Antibody substitutions at the surface of SrrA

A tyrosine projecting from a helix, with an aspartate beside it, is the landmark of this site on SrrA, a bacterial transcriptional regulatory protein. The binder was an antibody Fv, made of a heavy (VH) and a light (VL) variable domain. All structures were computer models, and all effects on binding were predicted from them, not measured.

Target sequence: MAPATERPTILVVDDSEQTRVMLTGYLEAQNFRVLTAVNGREGLELAQQHRPQLIVMDLVMPEKDGHEALDALAASPDTQEIPVIIISGKGSRLDQVLSYDKGAYFYLEKPFDLKLIVQRARELIPTEEV

Starting design: VH: QVQLVQSGAEVKKPGASVKVSCKASGYTFTGLLMHWVRQAPGQGLEWMGYIVPYDDVTKYNEKFKGKATMTSDTSASTAYMELSSLRSDDTAVYYCARGKGRRRKYFAYWGQGTTVTVSS VL: DIVMTQSPSTLSASVGDRVTITCKASQSIDDNLAWYQQKPGKAPKLLISDASTLQSGVPSRFSGSGSGTEFTLTISSLQPDDFATYFCQQYLGYPFTFGQGTKLEIK

In silico complex, binder last:
Amino acid sequence: MAPATERPTILVVDDSEQTRVMLTGYLEAQNFRVLTAVNGREGLELAQQHRPQLIVMDLVMPEKDGHEALDALAASPDTQEIPVIIISGKGSRLDQVLSYDKGAYFYLEKPFDLKLIVQRARELIPTEEV
Amino acid sequence: QVQLVQSGAEVKKPGASVKVSCKASGYTFTGLLMHWVRQAPGQGLEWMGYIVPYDDVTKYNEKFKGKATMTSDTSASTAYMELSSLRSDDTAVYYCARGKGRRRKYFAYWGQGTTVTVSS
Amino acid sequence: DIVMTQSPSTLSASVGDRVTITCKASQSIDDNLAWYQQKPGKAPKLLISDASTLQSGVPSRFSGSGSGTEFTLTISSLQPDDFATYFCQQYLGYPFTFGQGTKLEIK
Repeated sequence: MAPATERPTILVVDDSEQTRVMLTGYLEAQNFRVLTAVNGREGLELAQQHRPQLIVMDLVMPEKDGHEALDALAASPDTQEIPVIIISGKGSRLDQVLSYDKGAYFYLEKPFDLKLIVQRARELIPTEEV
Repeated sequence: QVQLVQSGAEVKKPGASVKVSCKASGYTFTGLLMHWVRQAPGQGLEWMGYIVPYDDVTKYNEKFKGKATMTSDTSASTAYMELSSLRSDDTAVYYCARGKGRRRKYFAYWGQGTTVTVSS
Repeated sequence: DIVMTQSPSTLSASVGDRVTITCKASQSIDDNLAWYQQKPGKAPKLLISDASTLQSGVPSRFSGSGSGTEFTLTISSLQPDDFATYFCQQYLGYPFTFGQGTKLEIK
């Protein structure tokens, strides 16, 4: 018997509680399951354990920044295919290019439009039933 | 299945420009980088750069800055590369290519190639 | 730029031979190396990634080895279909660079 289809899971990685609460509320209202992490290390652990369909991740975080996290996600077969949207208040063009060099799908500067996050999620998360 | 279908061969005079297209199917076009690679007659392969569809972000091999301009049209799932101020040494086959995934930096999928010939 | 140097430039061999093609990087690239086969008039075909990982659908007579600066592509028993030019590519850093190619000619 095939398992029941669950809502697509999005992992939000950001050290700001305000950002995590805002994204969680919006994304859950759009019928996504949301997990949250406060830093890159926790984000990596949750990605490996839960294999979310999408990661939305802040670039600047304590303990493991977003570029270090992108490298780590790429190094594991369990997580290397998970699409990542980078969000950042840092604003550097060099950080944007480096994020793309490291395999980010999209890069959004804070403040960002929450509708754009949902649009990107729907483009990146398969909706077909097997 | 992933397919990259390029525009047909072009014959151009020195000083002209040419725009090569690469139409993608079988995957989400905006989700992955599109790379361009050239091969001069009888020679090896040269990576020219990539484009991030949707954001218009590009990275060029320094050798091709000012020569190549990469763009995309997400509504048509098509990447473009324009070569300007053509010279005879721009004669080559130009390929679009894509990695196996967003973080795989080797090219699992290739277009059939577009031959650009620059002659007087 | 990371320079990739292949040897030999041309290799003549008979069906059934074991052949080895070498690729040397100007600096360590760890295992960030791919091998491609290209037949005349065709796009390159990916054979090996990560120095030694055989791609799906590629015959098992192909194998890759090496790490750091020296890498080999081996064909354990050459077949007529293996006539082609072979390229290595590093992807440790931008710009990505390719070897100049090894043309394998079958007698």

Numbering runs sequentially along each chain, and antibody residues are marked VH or VL. At the start, VH V52, D55 and V57 of CDR-H2 surrounded the landmark, target Y100, while VH Y50, K59 and K105 and VL Y94 met target D101. On one flank, VH Y54 lay against target F106 and R120. On the other, VH R102, R103 and R104 of CDR-H3 reached the target loops around E81 and G103. Each mutant was made from the running best, initially this design, and compared with it.

1. VH V52Y with VH R104H was expected to reduce affinity sharply. The valine had rested against target Y100, and the arginine had formed a salt bridge with target E81. Tyrosine may have been too bulky, and histidine, being shorter and mostly uncharged, is a poor partner for a carboxylate. The mutant could not be placed reliably on the target, so both explanations remained inferences.

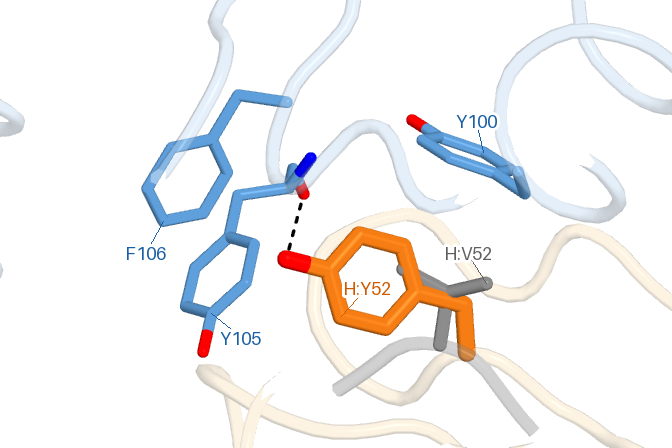
VH V52Y near target Y100, Y105 and F106, with the old side chain in gray, the new one in orange and target residues in blue. Each close-up shows one of several predicted models, with close polar atoms joined by dashes; the text follows the consensus of the predictions, so the two can differ.

2. The pair VH Y50F and VH R103Y was predicted to be strongly deleterious. Phenylalanine lacks the hydroxyl with which VH Y50 had hydrogen-bonded to target D101. VH R103 had touched target A74 and G103 and bonded to the backbone of target Q80, I82 and K102, a network that tyrosine could hardly reproduce. No trustworthy binding mode emerged, and either loss could have been responsible.

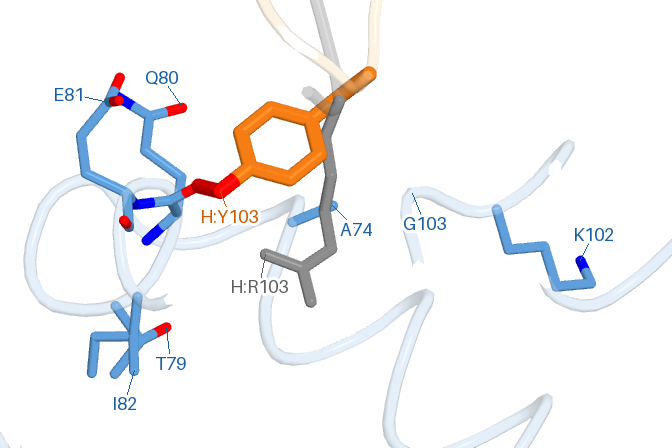
VH R103Y among target A74, Q80, I82, K102 and G103.

3. With VH R103Y and VH R104T, the modelled interface deteriorated severely. These substitutions removed the side chains that had held the target backbone and paired with target E81. Losing two positive charges near an acidic residue was a plausible cause, although the mutant's placement was too uncertain to show new contacts.

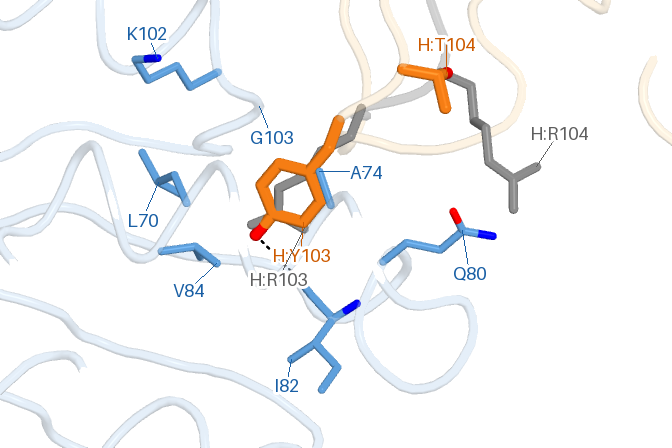
VH R103Y and R104T beside target A74, Q80, I82 and K102.

4. The mutant carrying VH R104H and VL Y94F was expected to be a much weaker binder. The VH arginine had paired with target E81, and the CDR-L3 tyrosine had leaned on target D101. No dependable complex was obtained. Every mutant that replaced VH R104 had now fared badly, which suggested that its salt bridge mattered, though it was never changed alone.

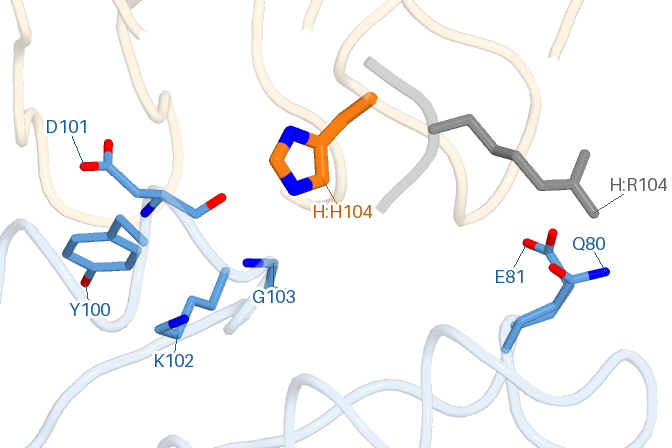
VH R104H, overlaid on the earlier design's pose, near target Q80, E81 and K102.

5. For VH V52L with VH R102I, the predicted effect was strongly negative. Leucine might have crowded target Y100 where valine had fitted, as proposed for tyrosine in mutant 1. Isoleucine put a short, branched group where a flexible, charged arginine had lain along target G103 and Y105. The binding geometry was unresolved, so neither idea could be checked.

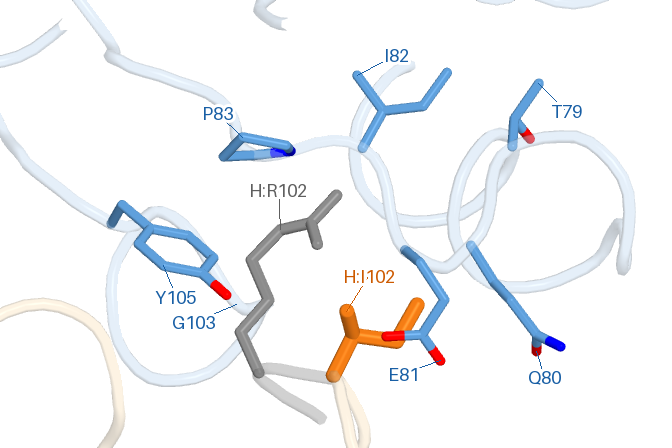
VH R102I, superimposed on the earlier design's pose, with target E81, G103 and Y105.

6. Combining VH Y54T and VH D55F was expected to reduce affinity greatly. The tyrosine had contacted target F106 and hydrogen-bonded to target R120, while the aspartate had hydrogen-bonded to target Y100. A phenylalanine side chain cannot keep that bond, and threonine has little reach, but no convincing arrangement was found to show what either did. The starting design was still the running best.

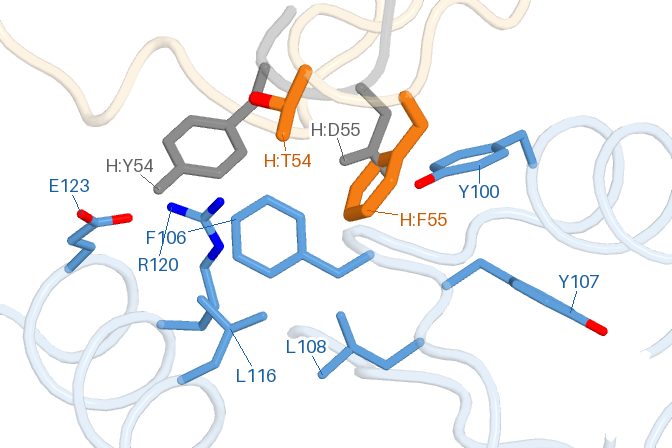
VH Y54T and D55F facing target Y100, F106 and R120.

7. VH G31V, in CDR-H1, was expected to enhance affinity. Glycine had only grazed target Y105, whereas valine reached target F106 and L124. Because this substitution came alone, the gain could be assigned to it, probably through burial of this nonpolar patch. It evidently outweighed the loss of a hydrogen bond from VH R103 to the backbone of target I82. The mutant became the running best.

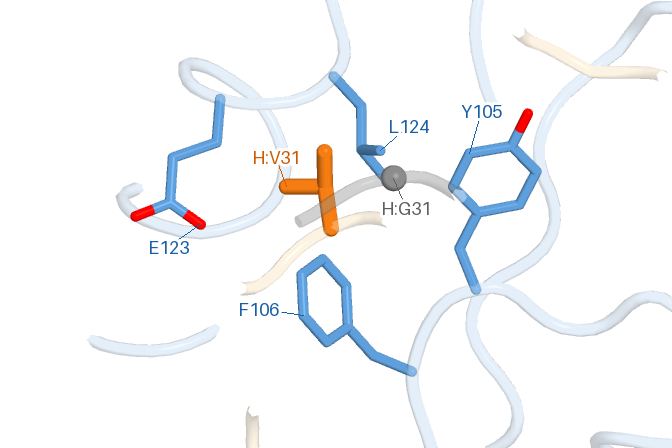
VH G31V next to target Y105, F106 and L124.

8. With VH R102P and VL N32K, the modelled interface improved. In the running best, the arginine had contacted and hydrogen-bonded to target E81 and Y105. Proline instead settled against target G103, A104 and Y105, and its ring may have stiffened CDR-H3 in a useful shape. VH R103 regained bonds to the backbone of target Q80 and I82, and VH V31 took over from VH L32 in touching target Y105. Neither residue at VL 32, in CDR-L1, made a lasting target contact, though an indirect contribution remained possible. Both substitutions were carried forward.

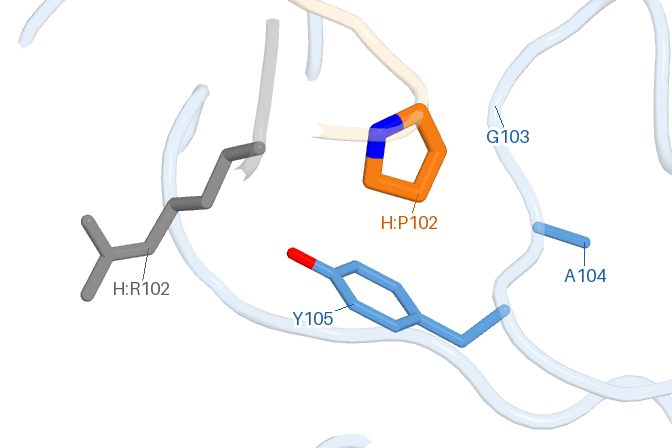
VH R102P with target G103, A104 and Y105, the old binder being overlaid on the new pose.

9. VH V57T was predicted to be roughly neutral. Valine had by now been touching target R93, Q96, V97 and Y100. Threonine, of nearly the same shape, stayed against target V97 and Y100 and hydrogen-bonded to target Q96. The new bond apparently just offset the lost packing, and the running best kept its valine.

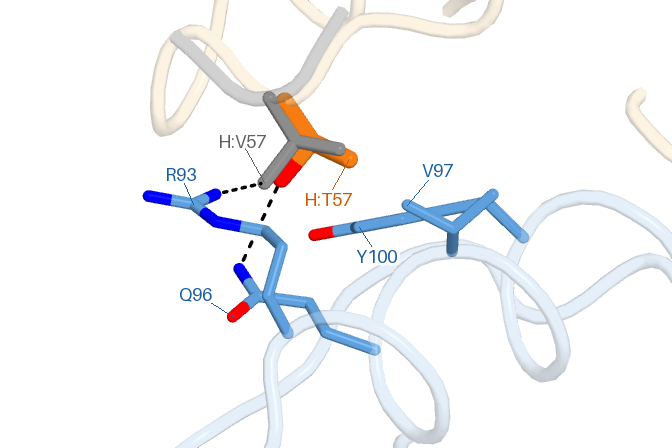
VH V57T alongside target R93, Q96, V97 and Y100.

10. VH V31T with VH Y54N was expected to give a stronger binder. Threonine kept the contact with target L124 but lost that with target Y105. Asparagine stayed on target F106 while giving up the tyrosine's contacts with target L108 and R120, and VH V57 lost touch with target R93. These losses did not explain the gain, although smaller polar groups may simply have suited this flank. Both substitutions entered the running best.

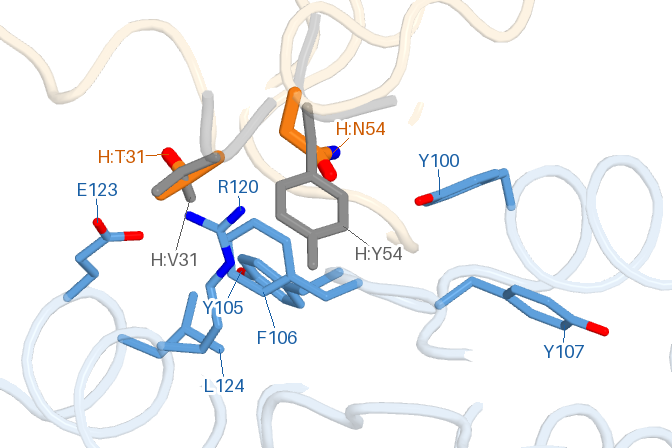
VH V31T and Y54N near target Y105, F106, R120 and L124.

11. The reversion VH N54Y, joined by VH R103A, was predicted to be highly deleterious. Tyrosine added target L108 to the contact with target F106. Alanine, lacking the arginine's reach, lost the contact with target A74 and the bonds to the backbone of target Q80 and I82, and merely brushed target Q80 and G103. VH R104 also stopped packing against target E81. A loosened CDR-H3 was one possible cause, but the tyrosine could also have contributed. The mutant was dropped.

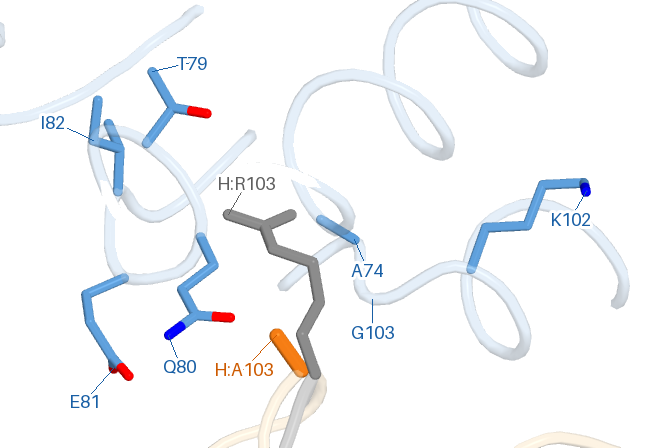
VH R103A with target A74, Q80, I82 and G103.

12. For VH G99L with VH R103A, the predicted effect was positive. The arginine's hydrogen bonds and the packing of VH R104 against target E81 were again lost, but this time alanine sat against target A74 and Q80. VH T31 also gained target F106, and VH L32 regained target Y105. Like the glycine before it, the CDR-H3 leucine had no persistent target contact, so it may have acted by shaping the loop. Mutants 11 and 12 shared a parent and VH R103A, so their opposite outcomes turned on the accompanying substitution. This mutant became the running best.

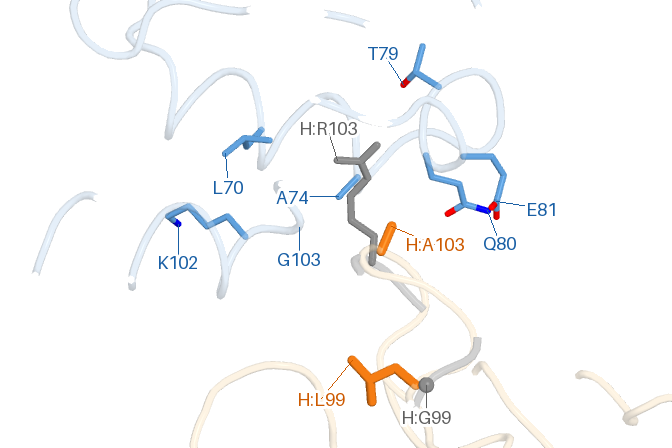
VH G99L and R103A, shown with target A74, Q80, E81 and G103.

13. On introducing VH L33A and VH N54Y, the modelled interface deteriorated. The CDR-H1 leucine had only skimmed target Y100, and alanine made no stable contact. Tyrosine reached target R120 as well as F106, while VH V57 and R104 gained packing with target V97 and E81, respectively. The added contacts did not account for the decline. Leucine may have supported neighbouring loops, or tyrosine may have been less suitable than asparagine, consistent with mutants 10 and 11. Neither substitution was kept.

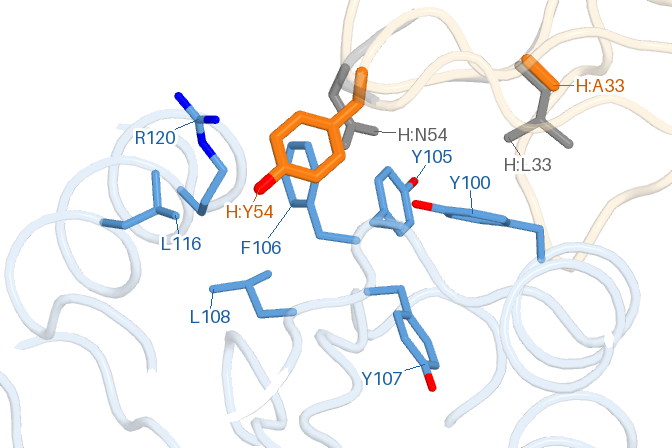
VH L33A and N54Y near target Y100, F106 and R120.

14. VH V57Y alone was expected to make a far weaker binder. Valine had fitted against target Q96 and Y100, whereas tyrosine lay on target R93 and V97. VH Y50 lost a hydrogen bond to the backbone of target V97, and VH K59 lost contact with that residue. The large ring probably disturbed the seating of CDR-H2 on the helix. A new hydrogen bond from VH T30 to target E123 and renewed packing of VH R104 against target E81 did not compensate, and the running best stood.

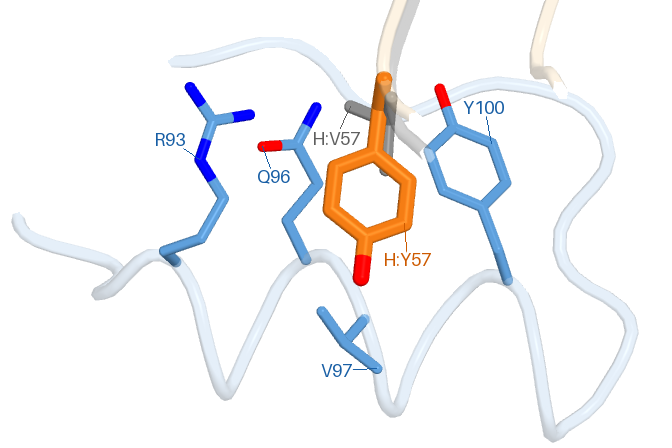
VH V57Y beside target R93, Q96, V97 and Y100.

The best design overall was mutant 12, predicted to be a much stronger binder than the start, with a confidently modelled interface. It carried VH G31T, Y54N, G99L, R102P and R103A, together with VL N32K.

Final design: VH: QVQLVQSGAEVKKPGASVKVSCKASGYTFTTLLMHWVRQAPGQGLEWMGYIVPNDDVTKYNEKFKGKATMTSDTSASTAYMELSSLRSDDTAVYYCARLKGPARKYFAYWGQGTTVTVSS VL: DIVMTQSPSTLSASVGDRVTITCKASQSIDDKLAWYQQKPGKAPKLLISDASTLQSGVPSRFSGSGSGTEFTLTISSLQPDDFATYFCQQYLGYPFTFGQGTKLEIK

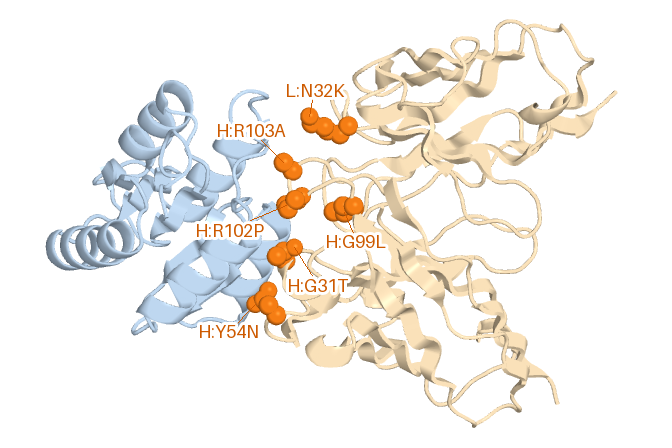
The whole final complex, with the target in pale blue, the binder in pale orange and side chains that differ from the start as orange spheres.

At the centre of this site, the predictions favored compact side chains around target Y100: valine at VH 52 and valine or threonine at VH 57, with VH D55 supplying hydrogen bonds. Target D101 kept its hydrogen-bonding and positively charged partners, VH Y50, K59 and K105, with VL Y94 alongside, and target E81 kept its salt bridge to VH R104.

On the flanks, they favored a small branched residue at VH 31 against target F106 and L124, the only gain isolated by a single substitution. Paired substitutions supported asparagine at VH 54 against target F106, proline at VH 102 against target G103 and Y105, and alanine at VH 103 when accompanied by leucine at VH 99.

The predictions argued most directly against a large ring at VH 57. With less certainty, since each came in a pair, they disfavored enlarging VH 52, placing tyrosine at VH 103, restoring it at VH 54, and replacing VH L33, Y50, D55 or R104. Adding contacts was not in itself a reliable route to higher predicted affinity.